Side-chain edits in a minibinder against a Lactococcus NTF2 family protein

The starting design is a 69-residue minibinder that rests three helices against a nuclear transport factor 2 (NTF2) family protein from Lactococcus. All structures here are computed, and every effect on binding comes from how a structure prediction model scores the interface, not from measurement.

Target sequence: MEDAKKIIILYKDLNDWMVSKQTARLGRLFTEEAYLKHMTGYIQPITEWLEQIDSGEIKYFESTEENVKVLEINNHSAKLLGKNQVKAQVWGSMWSGGLQQIYHFVKINDVWRITGSEASSY

Starting design: QELEIELDGKTFSESELRQAFAMLGSPEAKKLKELLEKVKQGDKEARKEAKELIRKYRPYVDEFIKKQQ

The predicted pose of the binder on its target:
């Protein structure tokens, strides 16, 4: 399977598992020191994010793919732009809207993993 | 009656604020939730802190509310 298609499938799995709360599966998609950078500049460790999903502090109800583009890819790394319409609850408060994220990937032992992301709204 | 926060000539409802801050993320959403609960209990210092927090993220809050219209 072409690497670009693998990255796109990984992004689809990521969003599906966020909604289905498959935190063990989510964790395997990331490197140990992966981060999620919020639009405010807060850099969240992946372990914190997974704990918040497990506890229900963050709940994803819907994440509908609107646009996905592989920005860069070579034999060792990749960058993907994803735009999804999200419906989520954070600390008991609902929001719905467009979430744009740039995901960074590395290929380790023929397996693609996420090293981090940066979010913005659209 | 829903709680409202007046800031710089504009009035924000609790619902708008909680939704906007949920978009911003976990630390901001948590902080706002805690402050607004204290405001409901009459805490004047919490009201001042809530206004400062809203002012800090004002461009994001304004954009979020605009997109809901």
């Amino acid at each position: 399977m072409e690497d670009a298609k693998k990255i796109i499938i990984l992004y689809k799995d990521l969003n599906d598992w966020m909604v289905s709360k498959q935190t063990a599966r989510l964790g395997r998609l990331f490197t140990e020191e992966a981060y999620l950078k919020h639009m405010t500049g807060y850099i969240q460790p992946i372990t914190e994010w997974l704990e918040q999903i497990d506890s229900g502090e963050i709940k994803y109800f819907e994440s509908t793919e609107e646009n996905v583009k592989v920005l860069e890819i070579n034999n060792h790394s990749a960058k993907l732009l994803g735009k999804n319409q999200v419906k989520a609850q954070v600390w008991g408060s609902m929001w719905s809207g467009g979430l744009q994220q740039i995901y960074h990937f590395v290929k380790i032992n023929d397996v693609w993993r996420i090293t981090g992301s940066e979010a913005s709204s659209y | 009656q829903e709680l409202e926060i007046e800031l710089d000539g504009k009035t924000f409802s609790e619902s708008e604020l909680r939704q906007a801050f949920a978009m911003l993320g976990s630390p901001e959403a948590k902080k706002l939730k805690e402050l607004l609960e204290k405001v409901k209990q009459g805490d004047k210092e919490a009201r001042k802190e809530a206004k400062e927090l809203i002012r800090k993220y004002r461009p994001y809050v304004d954009e979020f509310i605009k997109k809901q219209q």

On the binder's first helix, Arg18 hydrogen-bonds to target Ser93, while Ala22, Met23 and Leu24 lie across target Met39, Thr40, Val90 and Trp95. The second helix meets target Thr40, Tyr42, Gln52 and Trp91, and the third reaches target Met39, Thr40 and Tyr122. Each design is compared with the parent sequence, the best one up to that point.

Arg18His with Glu63Met is far inferior by the score. In the parent, binder Arg18 bonds to target Ser93, and Glu63 on the third helix has no lasting partner. Histidine may be too short to keep that bond, but the model cannot place this design reliably, so the cause is uncertain.

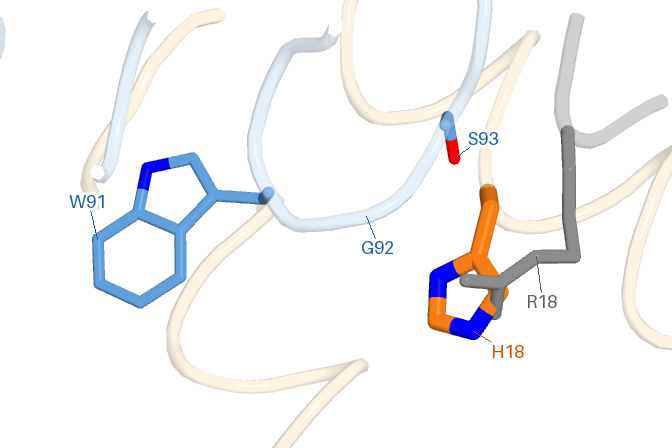
Arg18His near target Trp91 and Ser93, with the old side chain gray, the new one orange and target residues blue. Throughout, dashed lines are the polar contacts of just the one model drawn; some don't hold up in repeat predictions, and the text doesn't count them.

Tyr60Phe with Lys67Ala also scores as far inferior. On the third helix, Tyr60 bonds to the backbone of target Met39, and Lys67 to that of target Tyr122. Both edits remove a side-chain hydrogen-bond donor, which may be why no dependable binding pose emerges.

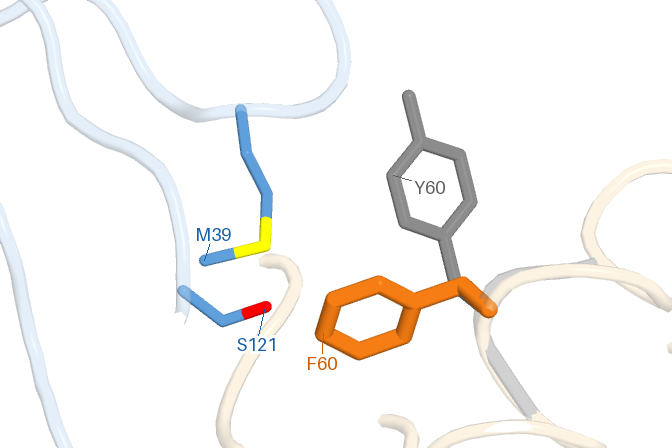
Tyr60Phe, overlaid on the parent's pose, near target Met39 and Ser121.

Combining Gln19Glu and Lys67Glu gives a far inferior score. Gln19 on the first helix only grazes target Met94 and Trp95. Glutamate at 67 cannot donate a bond to the target backbone as lysine does, a plausible cost, though the new pose is too uncertain to show it.

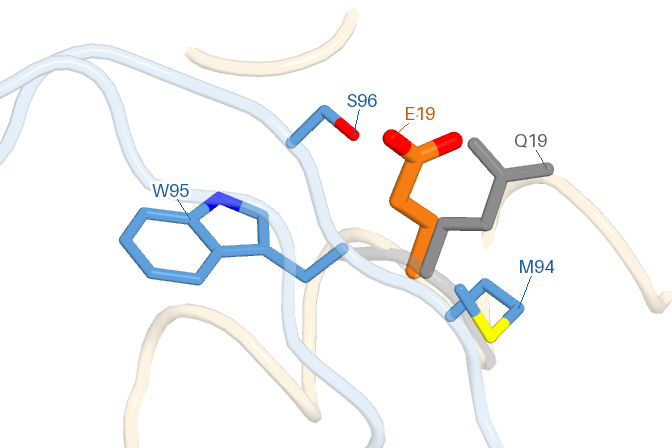
Gln19Glu beside target Met94, Trp95 and Ser96.

The design with Gln19Tyr and Pro27Gln is far inferior by the score. It puts a large ring beside target Met94 and Trp95 and replaces the second-helix proline that rests against target Tyr42. With no reliable placement, the contacts cannot say which edit matters.

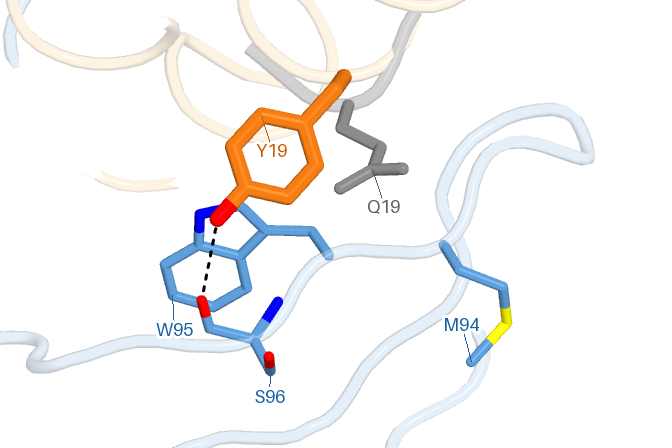
Gln19Tyr beside target Met94, Trp95 and Ser96.

For Leu24His with Ala29Trp, the score is again far inferior. In the parent, Leu24 lies against target Met39 and Thr40, and Ala29 against target Val90 and Trp91. A polar ring at one site and a much bulkier one at the other may disturb the fit, and the model finds no convincing pose.

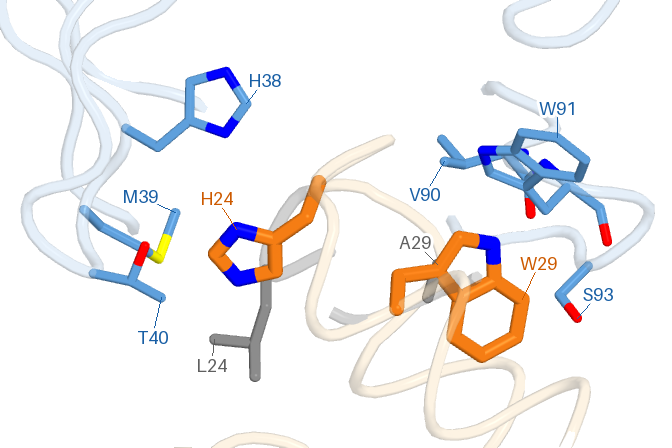
Leu24His and Ala29Trp, overlaid on the parent's pose, near target Met39, Thr40, Val90 and Trp91.

Tyr57Phe with Phe64Tyr is superior by the score. Both sit on the third helix. Phe57 keeps the contact with target Thr40 without a hydroxyl. Where Phe64 only brushed the target, Tyr64 lies against Trp95 and bonds to the backbone of Ser96. That bond is an appealing explanation, although neither edit is tested alone. Binder Ser26 also gains a bond to target Glu57. Both edits enter the parent sequence.

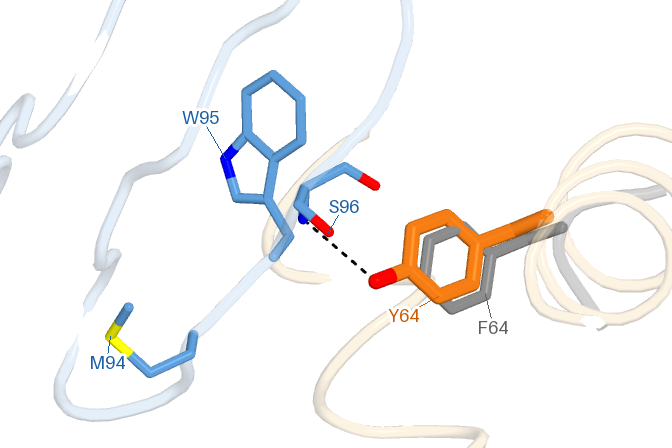
Phe64Tyr beside target Met94, Trp95 and Ser96.

Glu63Asp alone earns a superior score. Glutamate has no steady partner, whereas the shorter aspartate hydrogen-bonds to target Ser121, as binder Lys67 now does too. The less flexible side chain probably holds its carboxylate in a more useful place. Although binder Pro27 leaves target Tyr42 and Glu28 loses its bond to target Thr40, Asp63 is carried forward.

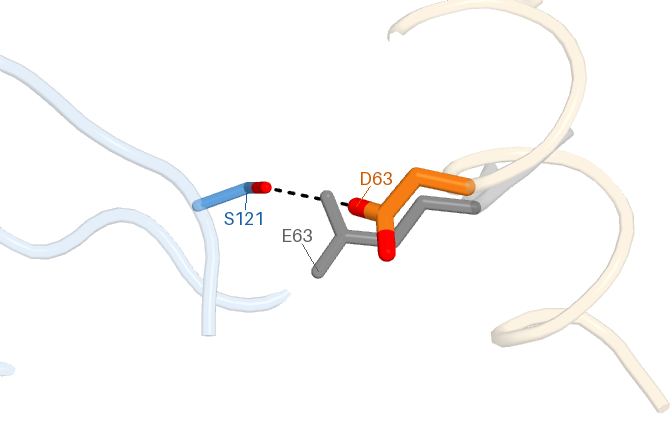
Glu63Asp beside target Ser121.

Pro27Leu with Glu28Asp proves far inferior by the score. Locally, both second-helix positions gain: Leu27 reaches target Tyr42, and Asp28 bonds to target Thr40, which Glu28 only skims. Elsewhere, binder Met23, Ser26 and Lys33 lose their links to target Ser121, Glu57 and Trp91, respectively. These exchanges do not clearly explain so large a drop.

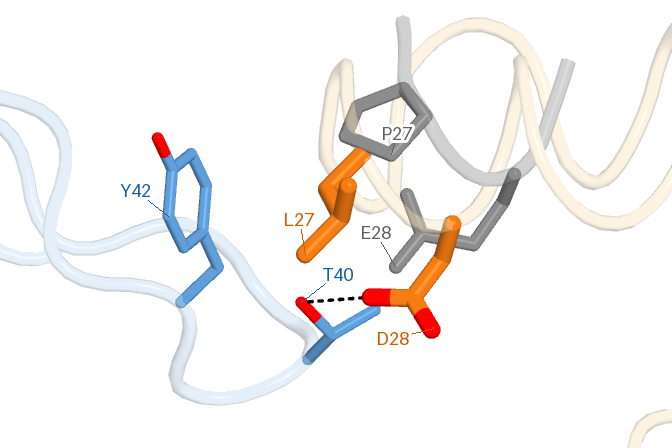
Pro27Leu and Glu28Asp beside target Thr40 and Tyr42.

Ala22Glu paired with Tyr64Met is far inferior by the score. Ala22 sits close against target Ser93 and Trp95, where a larger, charged group is probably hard to accommodate. Methionine cannot reproduce the bond from Tyr64 to the backbone of target Ser96. Either could account for the lack of a trustworthy pose.

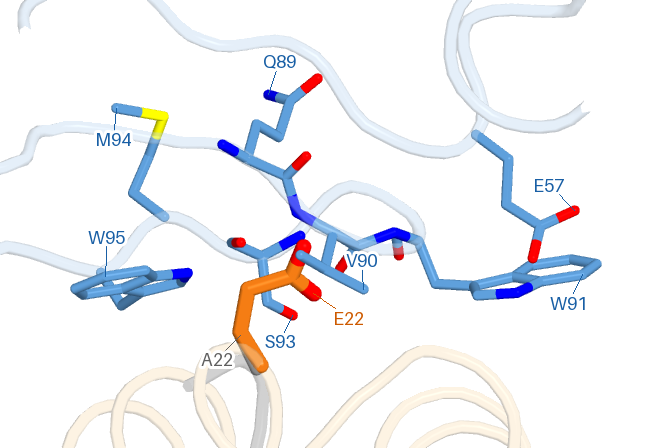
Ala22Glu, overlaid on the parent's pose, near target Val90, Ser93 and Trp95.

With Gly25Leu and Asp63His, the design scores as far inferior. Gly25, in the loop between the first two helices, hardly meets the target, while leucine there presses against target His38, Ile58 and Val90. His63 gives up the bond to target Ser121. The binder shifts, suggesting that the added bulk may displace it rather than fill a gap.

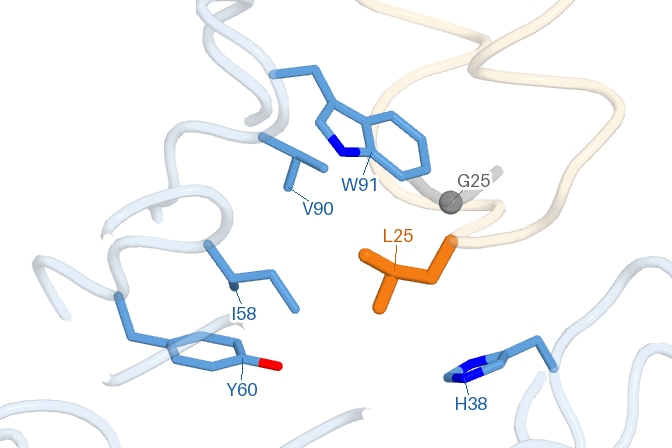
Gly25Leu near target His38, Ile58 and Val90.

Pro27Leu by itself is inferior by the score. Neither proline nor leucine holds a steady target contact here, and binder Leu24 loses touch with target Met39. The contacts explain little, but this edit alone does not reproduce the large drop seen together with Glu28Asp.

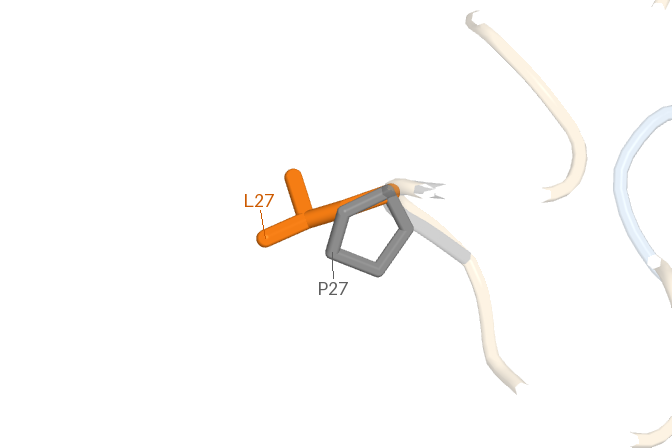
Pro27Leu, with no target residue close enough to be drawn.

The single edit Gln19Ser yields an inferior score. Serine turns a glancing contact into a hydrogen bond with the backbone of target Met94. However, binder Ala22, Met23 and Ser26 lose their contacts with target Ser93, Ser121 and Glu57, respectively, which may outweigh the gain in this parent.

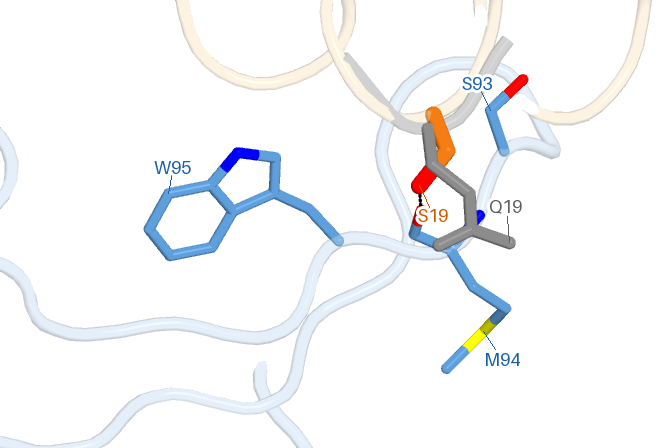
Gln19Ser beside target Ser93, Met94 and Trp95.

Met23Leu with Glu28Thr is far inferior by the score. Met23 spans target Met39, Trp95 and Ser121, while the shorter, branched leucine keeps only Trp95 of these and picks up Val90. Thr28 rests against target Thr40, but binder Tyr60 and Asp63 lose their bonds to the target. Reduced reach at 23 is one possible cause.

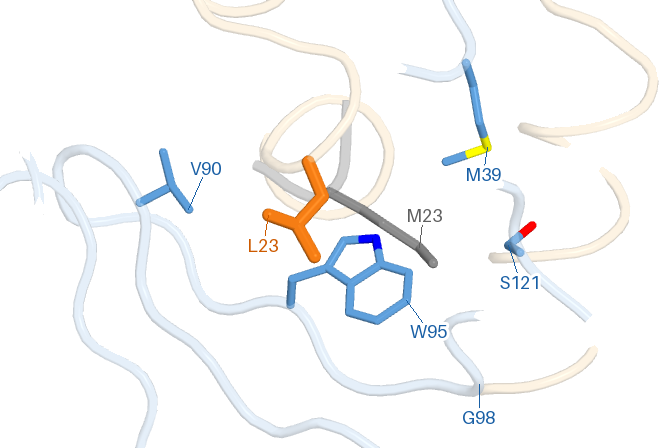
Met23Leu among target Met39, Val90, Trp95 and Ser121.

Ala29Met and Lys33Trp together score as far inferior. On the second helix, Met29 meets target Val90 and Trp91 more fully than alanine does. Trp33 lies against target Ser93 but forfeits the lysine's bond to the backbone of target Trp91. Binder Ala22 and Met23 also lose contacts, so the extra bulk may unsettle the first helix.

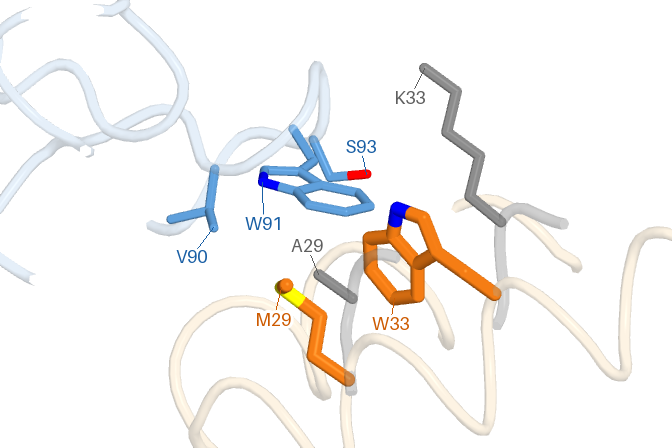
Ala29Met and Lys33Trp near target Val90, Trp91 and Ser93.

On its own, Met23Tyr is inferior by the score. Tyrosine keeps the methionine's partners, extends to target Gly97 and Leu99, and bonds to the backbone of target Gly98. Meanwhile, binder Ala22 no longer nestles against target Trp95, and Ser26 and Tyr64 lose their bonds to target Glu57 and Ser96. In this parent, the ring seems to fit at other residues' expense.

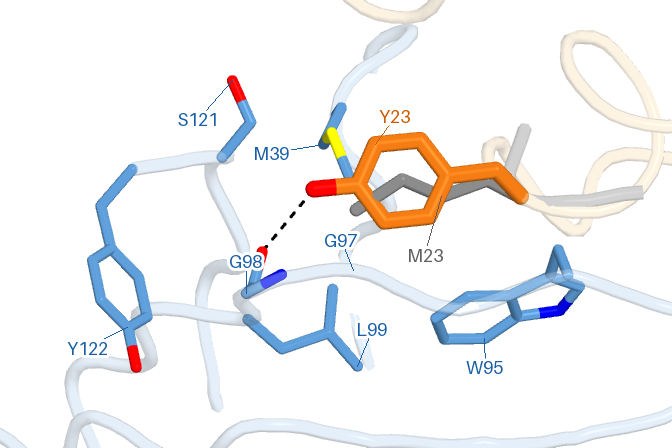
Met23Tyr among target Met39, Trp95, Gly97, Gly98 and Ser121.

Ser26Pro with Pro27Leu is superior by the score. At the start of the second helix, Ser26 bonds to target Glu57 and Trp91. Pro26 instead tucks against target His38, Tyr42 and Ile58 and bonds to Trp91 through its backbone, while Leu27 now reaches Tyr42. Proline suits a helix's first turn and offers these target side chains a nonpolar surface. Since Pro27Leu alone is inferior, the gain appears to need Pro26, perhaps together with the leucine. Both join the parent sequence.

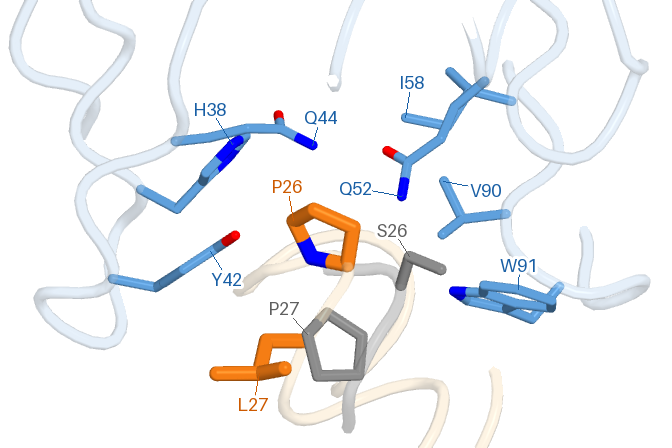
Ser26Pro and Pro27Leu near target His38, Tyr42, Ile58 and Trp91.

Glu28Ser with Lys30Ile comes out far inferior by the score. In this parent, Glu28 again bonds to target Thr40, which the short serine scarcely reaches. Ile30 keeps the lysine's contact with target Trp91. The binder shifts and its Met23 loses target Gly97 and Ser121, possibly because the anchor at Thr40 is gone.

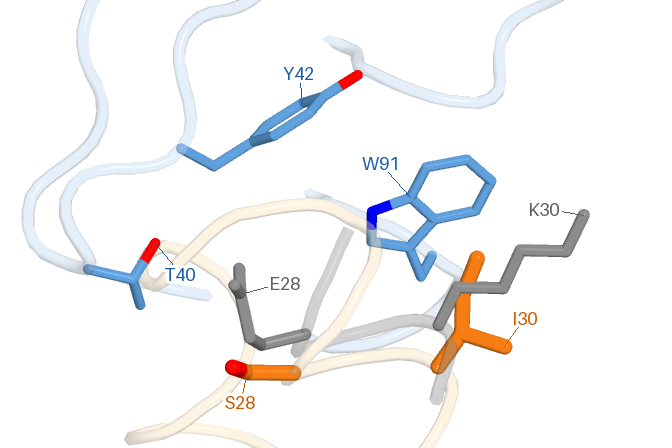
Glu28Ser and Lys30Ile near target Thr40, Tyr42 and Trp91.

Gln19Ser combined with Met23Tyr gives a superior score. Ser19 bonds to the backbone of target Met94, and Tyr23 keeps the methionine's contacts while adding a bond to the backbone of target Gly98. Binder Tyr64 regains its bond to target Ser96, although Asp63 loses its bond to target Ser121. Each edit alone is inferior in the earlier parent, so the benefit may depend on their pairing, on Pro26 and Leu27, or on both. The two edits are kept.

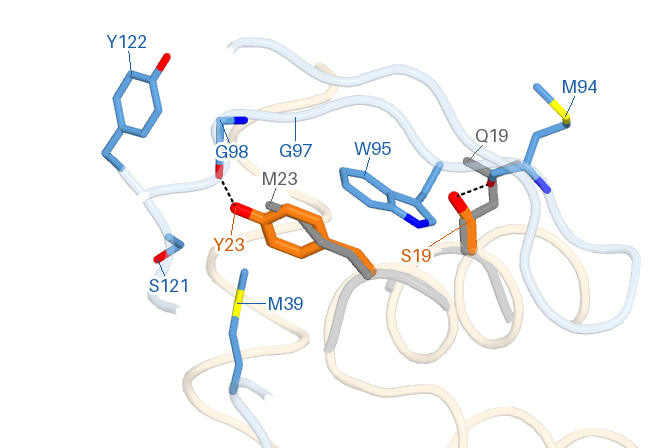
Gln19Ser and Met23Tyr near target Met39, Met94, Trp95, Gly98 and Ser121.

This last design is the best overall, far superior to the start by the score and with a confidently predicted interface. It carries Gln19Ser, Met23Tyr, Ser26Pro, Pro27Leu, Tyr57Phe, Glu63Asp and Phe64Tyr.

Final design: QELEIELDGKTFSESELRSAFAYLGPLEAKKLKELLEKVKQGDKEARKEAKELIRKFRPYVDDYIKKQQ

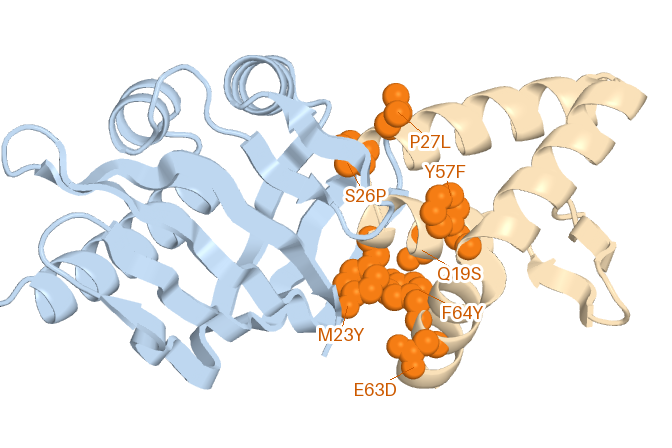
The final complex, with the target pale blue, the binder pale orange and side chains that differ from the start as orange spheres.

The predictions favor a binder that joins close nonpolar contact with hydrogen bonds to the target's backbone. On the first helix, that means a small Ala22 against target Val90, Ser93 and Trp95, with Leu24 against target Met39. Ser19 and Tyr23 supply hydroxyls to target Met94 and Gly98, but are favored only as a pair, in a design that has Pro26 and Leu27. Those two residues cover target His38, Ile58 and Tyr42, while Glu28 reaches target Thr40 and Lys30 lies along Trp91. On the third helix, the predictions favor an aromatic ring at 57 against target Thr40, aspartate at 63 despite its lost bond, and donors at Tyr64, Lys67 and Gln68 for the backbone of target Ser96 and Tyr122.

The predictions disfavor designs with added bulk at binder positions 22, 25 or 29, a shorter side chain at 28, or no donor at 67, though all of this evidence comes from paired edits. They also caution against judging an edit by its new contacts alone, since a local gain often comes with losses elsewhere.